# Reshaping a nanobody against GrdX

Our target was the GrdX protein from Proteiniborus sp. DW1, or possibly one domain of it: MEKVIITNNPLIKEKFASTYEVELYHKDYLGVLETVRDKIHLGHELLSHPLAGSIKPNETPYRTILISKNKKQLDMKSLTIIESAIETTKKFIANRPTPDWKDIALFDFQTVDLSLIENVLSNLI

Our starting binder was this nanobody: EVQLVESGGGLVQPGGSLRLSCAASGRISSVRLMGWFRQAPGQEREFVALIRLRDGSTDYSDSAKGRFTISRDNAKNTVYLQMNSLKPEDTGVYFCAAIYLNWDGDVYWGQGTQVTVSS

Co-folded model of the target and the binder:
């Protein structure tokens, strides 16, 4: 299955642009989720979960999500999952905004995000 | 479970208008999204419009944008689809959907109401 990587993490573009189609957006975490929701309405399917179980959506500024390249009719399972993820993210951000992290912490979050998507890609054979 | 009853379908000429209603009953407290889908004969259901019950924000298919408006009456647990400038390609059975935001992506459907746009 052809895949597209949707991300706001420049490290993903650097590492994967020669191997995968990577769309890098200059948006916050919530903006990435909303971009993926727009893709789902165009007929793309989620290939990875939009939230990571290991890190809260208000803690990290970075997120990387895999979607199908091919478009079909609206996938209701993908829609339900992305809407749940957006609602959860809004709830966490309203409770505590993402901290103003220093550059070293930002790079650490980028590296964690890279590790998470590498695990997803290794399991999709 | 949620029970959904659609009404308001009918026969209308091109350029006409219809207002569909969907009354929800039962375990409605866990429903987070409601929407409208349609199905032409021999085709799969396609998305038309949805409304988020928490904040009232909406999404529309490209074919519905600018012509259709989804809205909700909070007091009656009823969602409406105002359809203007109807075209023959809008013909189909219109289904109301109630969507729980859970891990399994559960969707509850009504029985549908027929909309026919014909000259």
């Amino acid at each position: 299955m052809e895949k597209v990587i949707i991300t706001n993490n420049p490290l993903i573009k650097e590492k994967f642009a020669s191997t995968y189609e990577v769309e890098l957006y200059h948006k916050d975490y919530l903006g990435v989720l909303e971009t993926v929701r727009d893709k789902i309405h165009l007929g793309h399917e989620l290939l990875s979960h939009p939230l990571a179980g290991s890190i809260k959506p208000n803690e990290t500024p970075y997120r990387t999500i895999l979607i199908s390249k091919n478009k079909k009719q609206l996938d209701m399972k993908s829609l339900t999952i992305i809407e749940s993820a957006i609602e959860t993210t809004k709830k966490f951000i309203a409770n505590r905004p993402t901290p103003d992290w220093k550059d070293i912490a930002l790079f650490d979050f980028q590296t964690v995000d890279l590790s998470l998507i590498e695990n997803v890609l290794s399991n999709l054979i | 479970e949620v029970q959904l009853v659609e009404s308001g379908g009918g026969l209308v000429q091109p350029g006409g208008s219809l207002r569909l209603s969907c009354a929800a009953s039962g375990r409605i407290s866990s429903v987070r999204l409601m929407g409208w889908f349609r199905q032409a004969p021999g085709q799969e259901r396609e998305f038309v419009a949805l409304i988020r019950l928490r904040d009232g924000s909406t999404d529309y298919s490209d074919s519905a944008k600018g012509r259709f408006t989804i809205s909700r009456d909070n007091a009656k647990n009823t969602v409406y689809l105002q359809m203007n400038s109807l075209k023959p390609e809008d013909t189909g059975v219109y289904f109301c959907a109630a969507i729980y935001l859970n891990w399994d992506g559960d969707v509850y459907w009504g029985q549908g109401t027929q909309v026919t746009v014909s000259s």

Let's get our bearings at the site, numbering each chain sequentially rather than by an antibody scheme. The target offered a mostly helical surface, with a hydrophobic patch at Leu74 and Met76 and an acidic stretch at Glu83 and Glu87.

The binder's framework laid Phe37 against target Leu74 and Met76, Phe47 against His41 and Leu74, and Glu44 against Gln73. From CDR3, Ile99 and Val107 also covered Met76, while Leu101 lay along target Glu83, Ser84 and Glu87. Leu33 of CDR1 leaned on Glu83 too. In CDR2, Arg52 formed a salt bridge with that same glutamate, and Asp59 rested on target His41.

Keep in mind that every complex here was modeled and every binding outcome predicted, not measured. Each round made one or two replacements in the best design so far, which we'll call the baseline.

## Round 1: R52N and D55S

R52N with D55S versus the baseline: weaker predicted binding. Binder Arg52 had paired with target Glu83, despite sitting near the target's positive Arg37, and binder Asp55 had only grazed target Lys90. The variant could not be placed reliably, so we had no new contacts to read. Asparagine is short and neutral, which made a lost salt bridge the natural suspect, but the two replacements were not separated.

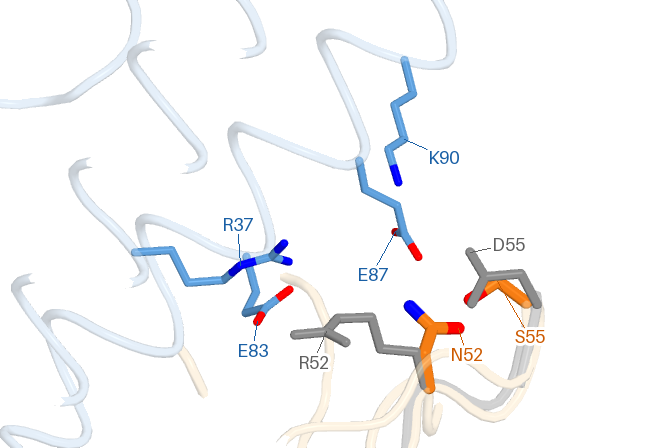
R52N and D55S laid onto the baseline's pose, with old side chains in gray, new ones in orange, and target Arg37, Glu83, Glu87 and Lys90 in blue. In every panel, a dashed line is a polar contact in that particular model; the text counts only contacts that most of the models share.

## Round 2: L101F

For the L101F variant, the predicted affinity declined. Leu101, in the binder's CDR3, had nestled against Glu83, Ser84 and Glu87 on the target helix. Phenylalanine kept the position hydrophobic, yet no dependable binding arrangement emerged. Perhaps its broad, rigid ring was the wrong shape for that stretch of helix.

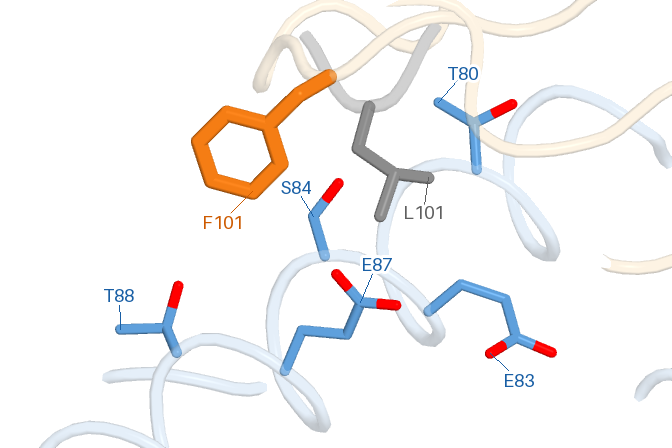
L101F beside target Thr80, Glu83, Ser84, Glu87 and Thr88.

## Round 3: V107L

Seemingly, the V107L variant's modeled affinity was lower than the baseline's. Binder Val107 had been one of the hydrophobic residues gathered around target Met76. Leucine adds a carbon and moves the branch outward, which may have crowded that cluster, although the modeled complex was too uncertain to show it.

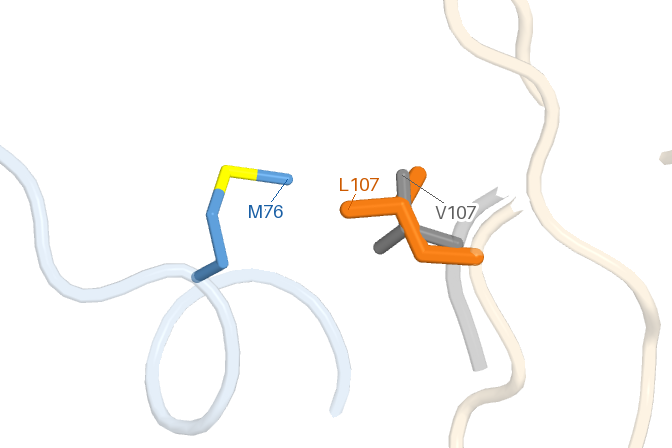
V107L laid onto the baseline's pose, next to target Met76.

## Round 4: L50P and R54E

L50P and R54E in the binder: likely a poorer binder than the baseline, by prediction. In CDR2, Leu50 had brushed target His41 and Leu79, and Arg54 had just reached target Glu87. The variant found no convincing position on the target. Proline might have distorted the strand leading into the loop, or the new glutamate might have been repelled by Glu87. This round could not tell us which.

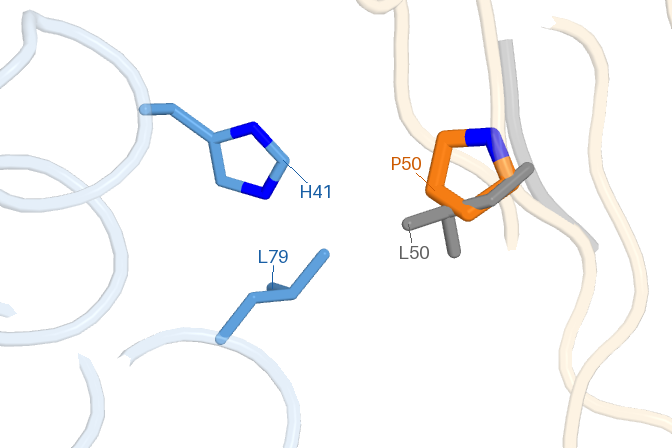
L50P laid onto the baseline's pose, near target His41 and Leu79.

## Round 5: R32H

R32H gave a worse predicted binder. Arg32, in the binder's CDR1, had made only glancing contact with target Glu87, and the histidine's contacts could not be established. Histidine is shorter and mostly uncharged at neutral pH, so it may have given up an attraction to the acidic stretch. Remember that charges can interact without close packing.

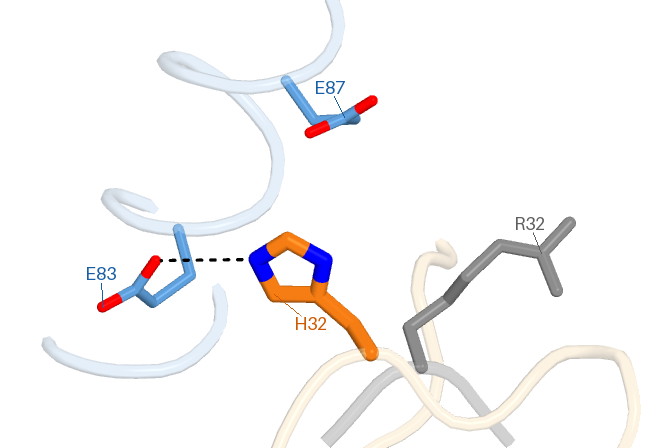
R32H with target Glu83 and Glu87.

## Round 6: D59L

The binder with D59L was predicted to be a weaker hit than the baseline. Binder Asp59 had rested on target His41 while lying near target Glu83, another negative charge. You might have expected removing that repulsion to help, but the leucine variant had no well-defined placement. Possibly a small polar group suited His41 and its charged surroundings better than a hydrocarbon did.

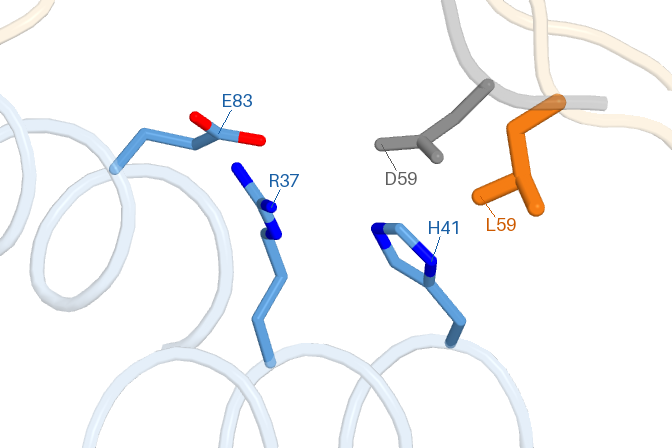
D59L among target Arg37, His41 and Glu83.

## Round 7: L101N

L101N against the baseline: weaker computed binding. Asparagine is close to leucine in outline but polar, and with it the binder's fit along target Glu83, Ser84 and Glu87 could no longer be modeled with confidence. Taken with the phenylalanine result, this suggested that position 101 needed both modest size and nonpolar character. Even glutamates offer hydrocarbon stems for such a residue to lie on.

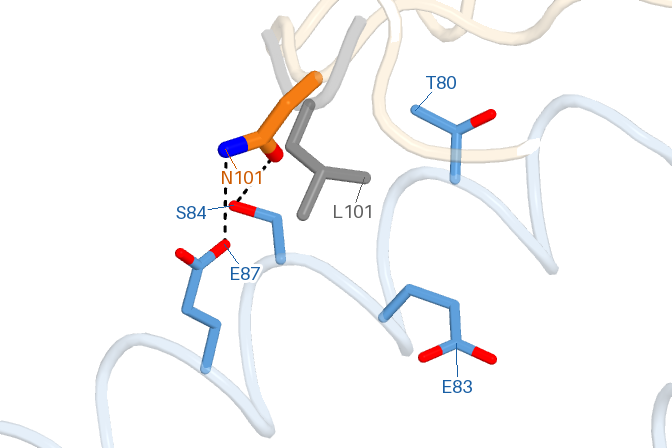
L101N alongside target Thr80, Glu83, Ser84 and Glu87.

## Round 8: G105R

For the G105R variant, the modeled affinity fell. Gly105, in the binder's CDR3, had scarcely met target Thr80, and where the arginine would sit remained unclear. So faint a contact explained little. The loop may have needed glycine's flexibility, or lacked room for a long, charged side chain.

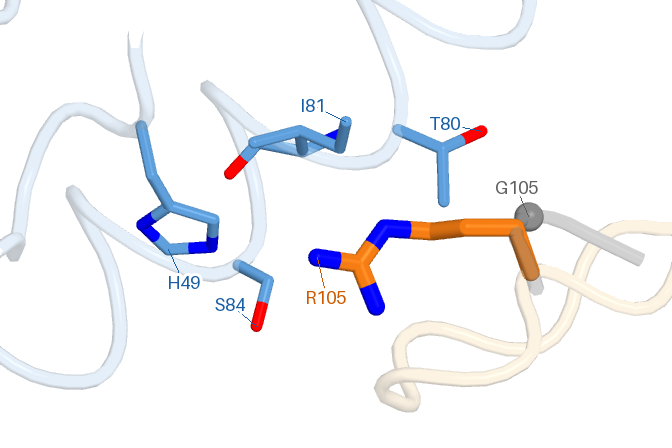
G105R near target His49, Thr80, Ile81 and Ser84.

## Round 9: R52K

The R52K variant's predicted affinity appeared lower than that of the baseline, which was still our starting nanobody. Lysine preserved the positive charge that binder Arg52 had presented to target Glu83, yet it yielded no trustworthy complex. Charge alone, we might infer, was not enough. Arginine reaches farther, and its flat guanidinium group can engage both oxygens of a carboxylate.

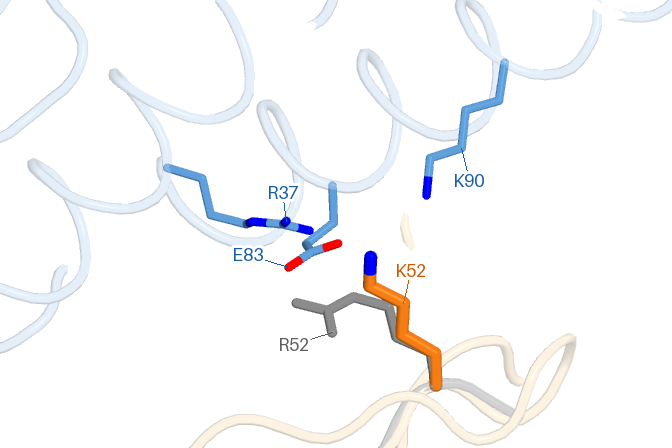
R52K laid onto the baseline's pose, with target Arg37, Glu83 and Lys90.

## Round 10: N102G

N102G in the binder: likely a far better binder than the baseline, according to the prediction. Asn102 of CDR3 had hardly touched target Thr80. Glycine hydrogen-bonded to that threonine through its own backbone, including a direct backbone-to-backbone bond. How could removing a side chain add contact? Glycine probably let the loop bend or approach in a way asparagine had hindered. This design became the baseline.

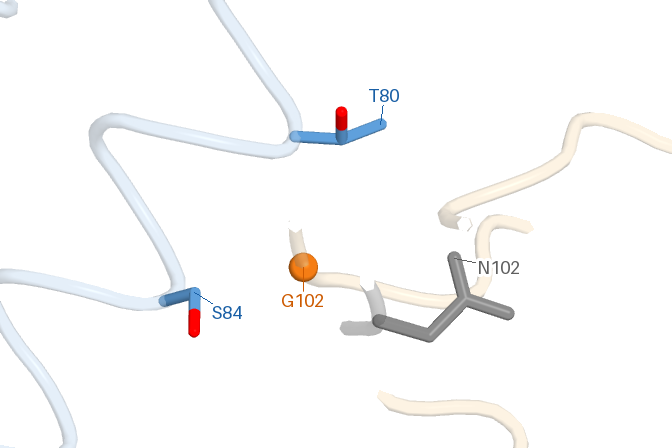
N102G beside target Thr80 and Ser84.

## Round 11: L50F

L50F made a far worse predicted binder. Binder Leu50 had only skimmed target His41 and Leu79, which could have suggested space to fill. With phenylalanine, however, the nanobody had no reliable orientation on the target. Leucine may already have matched the space among its neighbors, leaving no comfortable place for a ring.

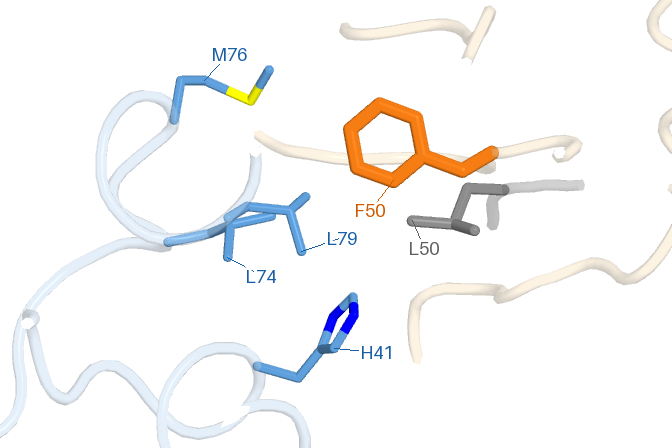
L50F with target His41, Leu74, Met76 and Leu79.

## Round 12: L101I

The binder with L101I was a stronger predicted hit than the baseline. Isoleucine lay against target Thr80, Glu83, Ser84 and Glu87, just as leucine had in the baseline. The new contacts appeared over in CDR2, where binder Arg52 now pressed against target Arg37 and Glu83, and binder Arg54 gained a salt bridge to Glu87. Moving the branch closer to the backbone may have subtly reseated the nanobody. L101I was carried forward with N102G.

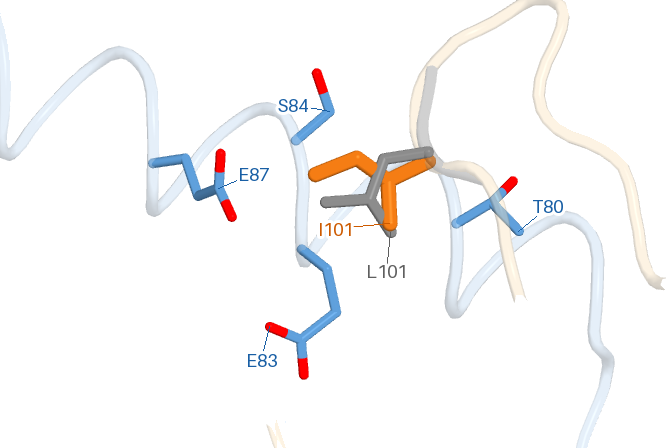
L101I against target Thr80, Glu83, Ser84 and Glu87.

## Round 13: S30G and W103D

S30G with W103D versus the baseline: stronger modeled binding. Binder Trp103, in CDR3, had leaned on target Ile81 and made a backbone hydrogen bond to target Lys77. Aspartate instead hydrogen-bonded to target His49, a natural partner for a carboxylate. Position 30, in CDR1, had no consistent target contact before or after. It was tempting to credit the aspartate, but glycine could have helped by altering its own loop. Both replacements joined the baseline.

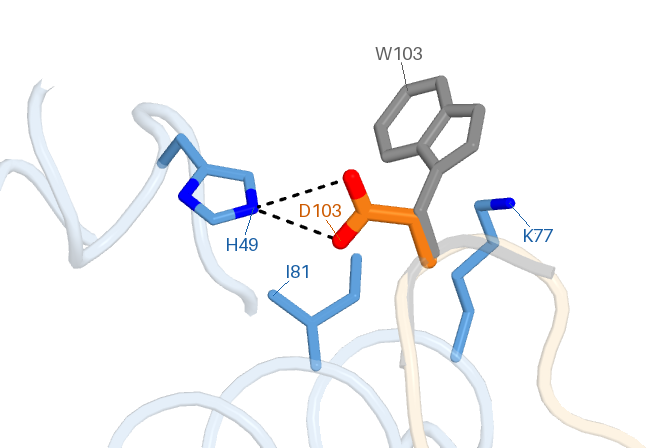
W103D with target His49, Lys77 and Ile81.

## Round 14: L33V

For the L33V variant, the computed affinity dropped sharply. Binder Leu33 had sat against target Glu83, the salt-bridge partner of binder Arg52. With valine, the binding geometry became uncertain. Being a carbon shorter, valine may have fallen short of the glutamate and left a gap in the interface.

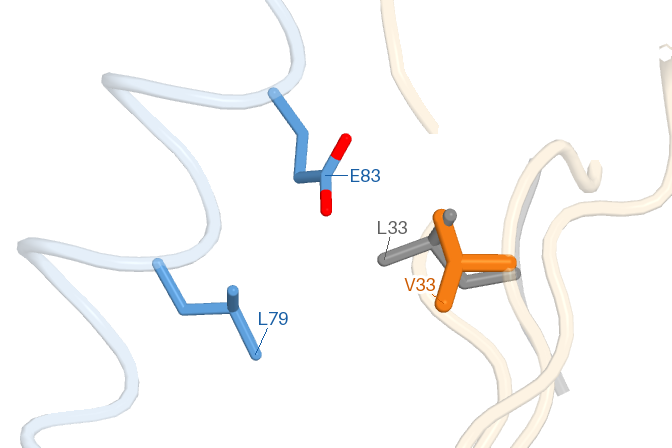
L33V near target Leu79 and Glu83.

## Round 15: I101H and D106L

With I101H and D106L, the predicted affinity seemed far lower than the baseline's. Binder Ile101 had covered target Thr80, Glu83, Ser84 and Glu87, whereas binder Asp106 had no lasting contact with the target. No new contacts could be assigned with confidence. A polar ring at 101 would plausibly share the drawbacks of phenylalanine and asparagine, though the leucine at 106 might also have disturbed CDR3.

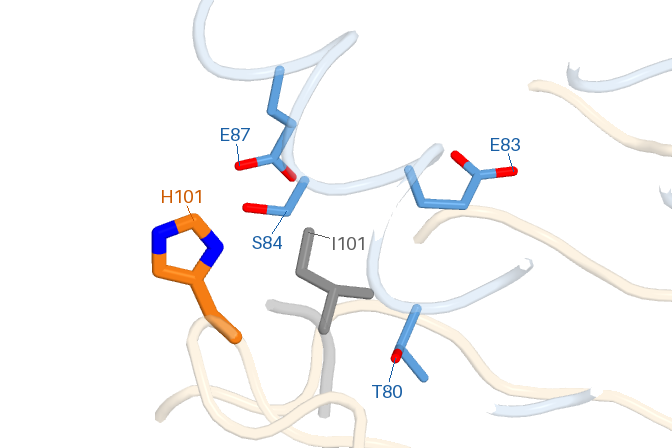
I101H laid onto the baseline's pose, along target Thr80, Glu83, Ser84 and Glu87.

## Round 16: R52Y and D59Y

R52Y and D59Y in the binder: likely a far poorer binder than the baseline, as modeled. This time we could inspect the new contacts. Binder Tyr52 touched and hydrogen-bonded to target His41 and Glu83, but arginine's salt bridge and its contact with target Arg37 were gone. Binder Tyr59 stayed on His41, without aspartate's negative charge near target Asp38 and Glu83.

Elsewhere, binder Phe47 gained a backbone hydrogen bond to target Gln73 but left His41. Binder Leu33 came off Glu83, and binder Phe37 came off target Leu74. The lost salt bridge and packing apparently outweighed the gains, though neither tyrosine could be blamed alone.

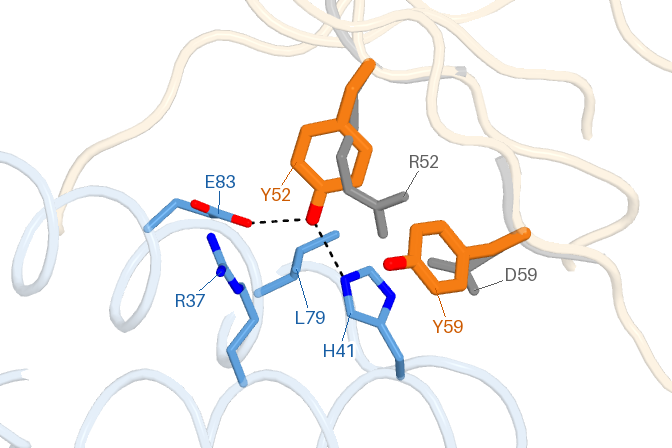
R52Y and D59Y, with the baseline laid onto the variant's pose, among target Arg37, His41, Leu79 and Glu83.

## Round 17: L50N

L50N produced a far worse predicted binder. Binder Leu50's light touch on target His41 and Leu79 gave way to a complex too uncertain to interpret. A larger ring and a similarly sized polar group had now both fared badly here, as had proline in a paired replacement. Leucine's shape and hydrophobicity may have supported the binding face more than its sparse contacts suggested.

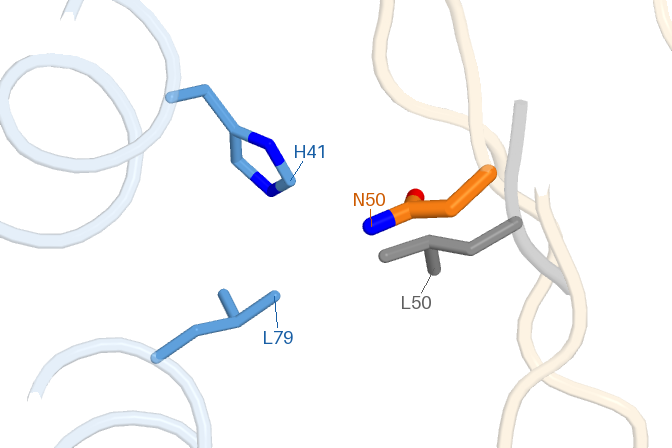
L50N beside target His41 and Leu79.

## What the predictions favored

The best design came from round 13 and carried S30G, L101I, N102G and W103D. It had a confidently modeled interface and was predicted to bind far better than the starting nanobody.

Here is its sequence: EVQLVESGGGLVQPGGSLRLSCAASGRISGVRLMGWFRQAPGQEREFVALIRLRDGSTDYSDSAKGRFTISRDNAKNTVYLQMNSLKPEDTGVYFCAAIYIGDDGDVYWGQGTQVTVSS

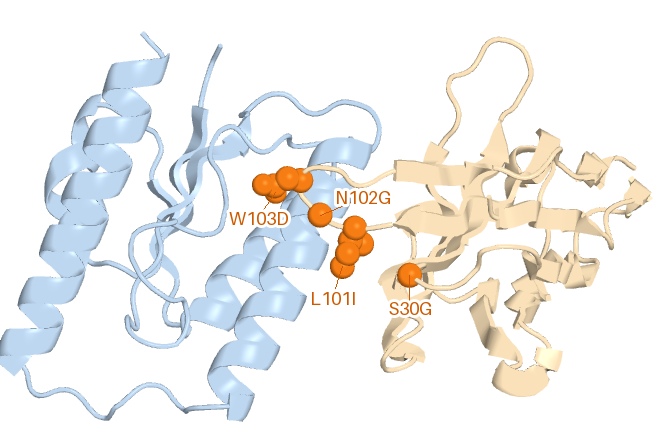
The final complex, with the target in pale blue, the binder in pale orange, and S30G, L101I, N102G and W103D as orange spheres.

So what did GrdX want from a binder? Over its Leu74 and Met76, the predictions favored keeping the hydrophobic cover of binder Phe37, Phe47, Ile99 and Val107, although only the valine was tested. Opposite its acidic stretch they favored arginines: in the final model, binder Arg52 formed a salt bridge with Glu83, while Arg32 and Arg54 both did so with Glu87.

They also favored particular aliphatic shapes in the binder, with leucine at 33 and 50 and isoleucine at 101. The clearest gain came from glycine at 102, whose backbone bonded to target Thr80. Aspartate at 103, facing target His49, was favored together with glycine at 30.

And what should you avoid? The predictions argued against rings or polar groups at binder positions 50 and 101, shortening Leu33, and enlarging Val107. They also went against giving up Arg32 or Arg52, placing arginine at 105, and trading Asp59 for a hydrophobic residue. On this surface, even a chemically similar replacement could cost predicted affinity if its reach or shape differed.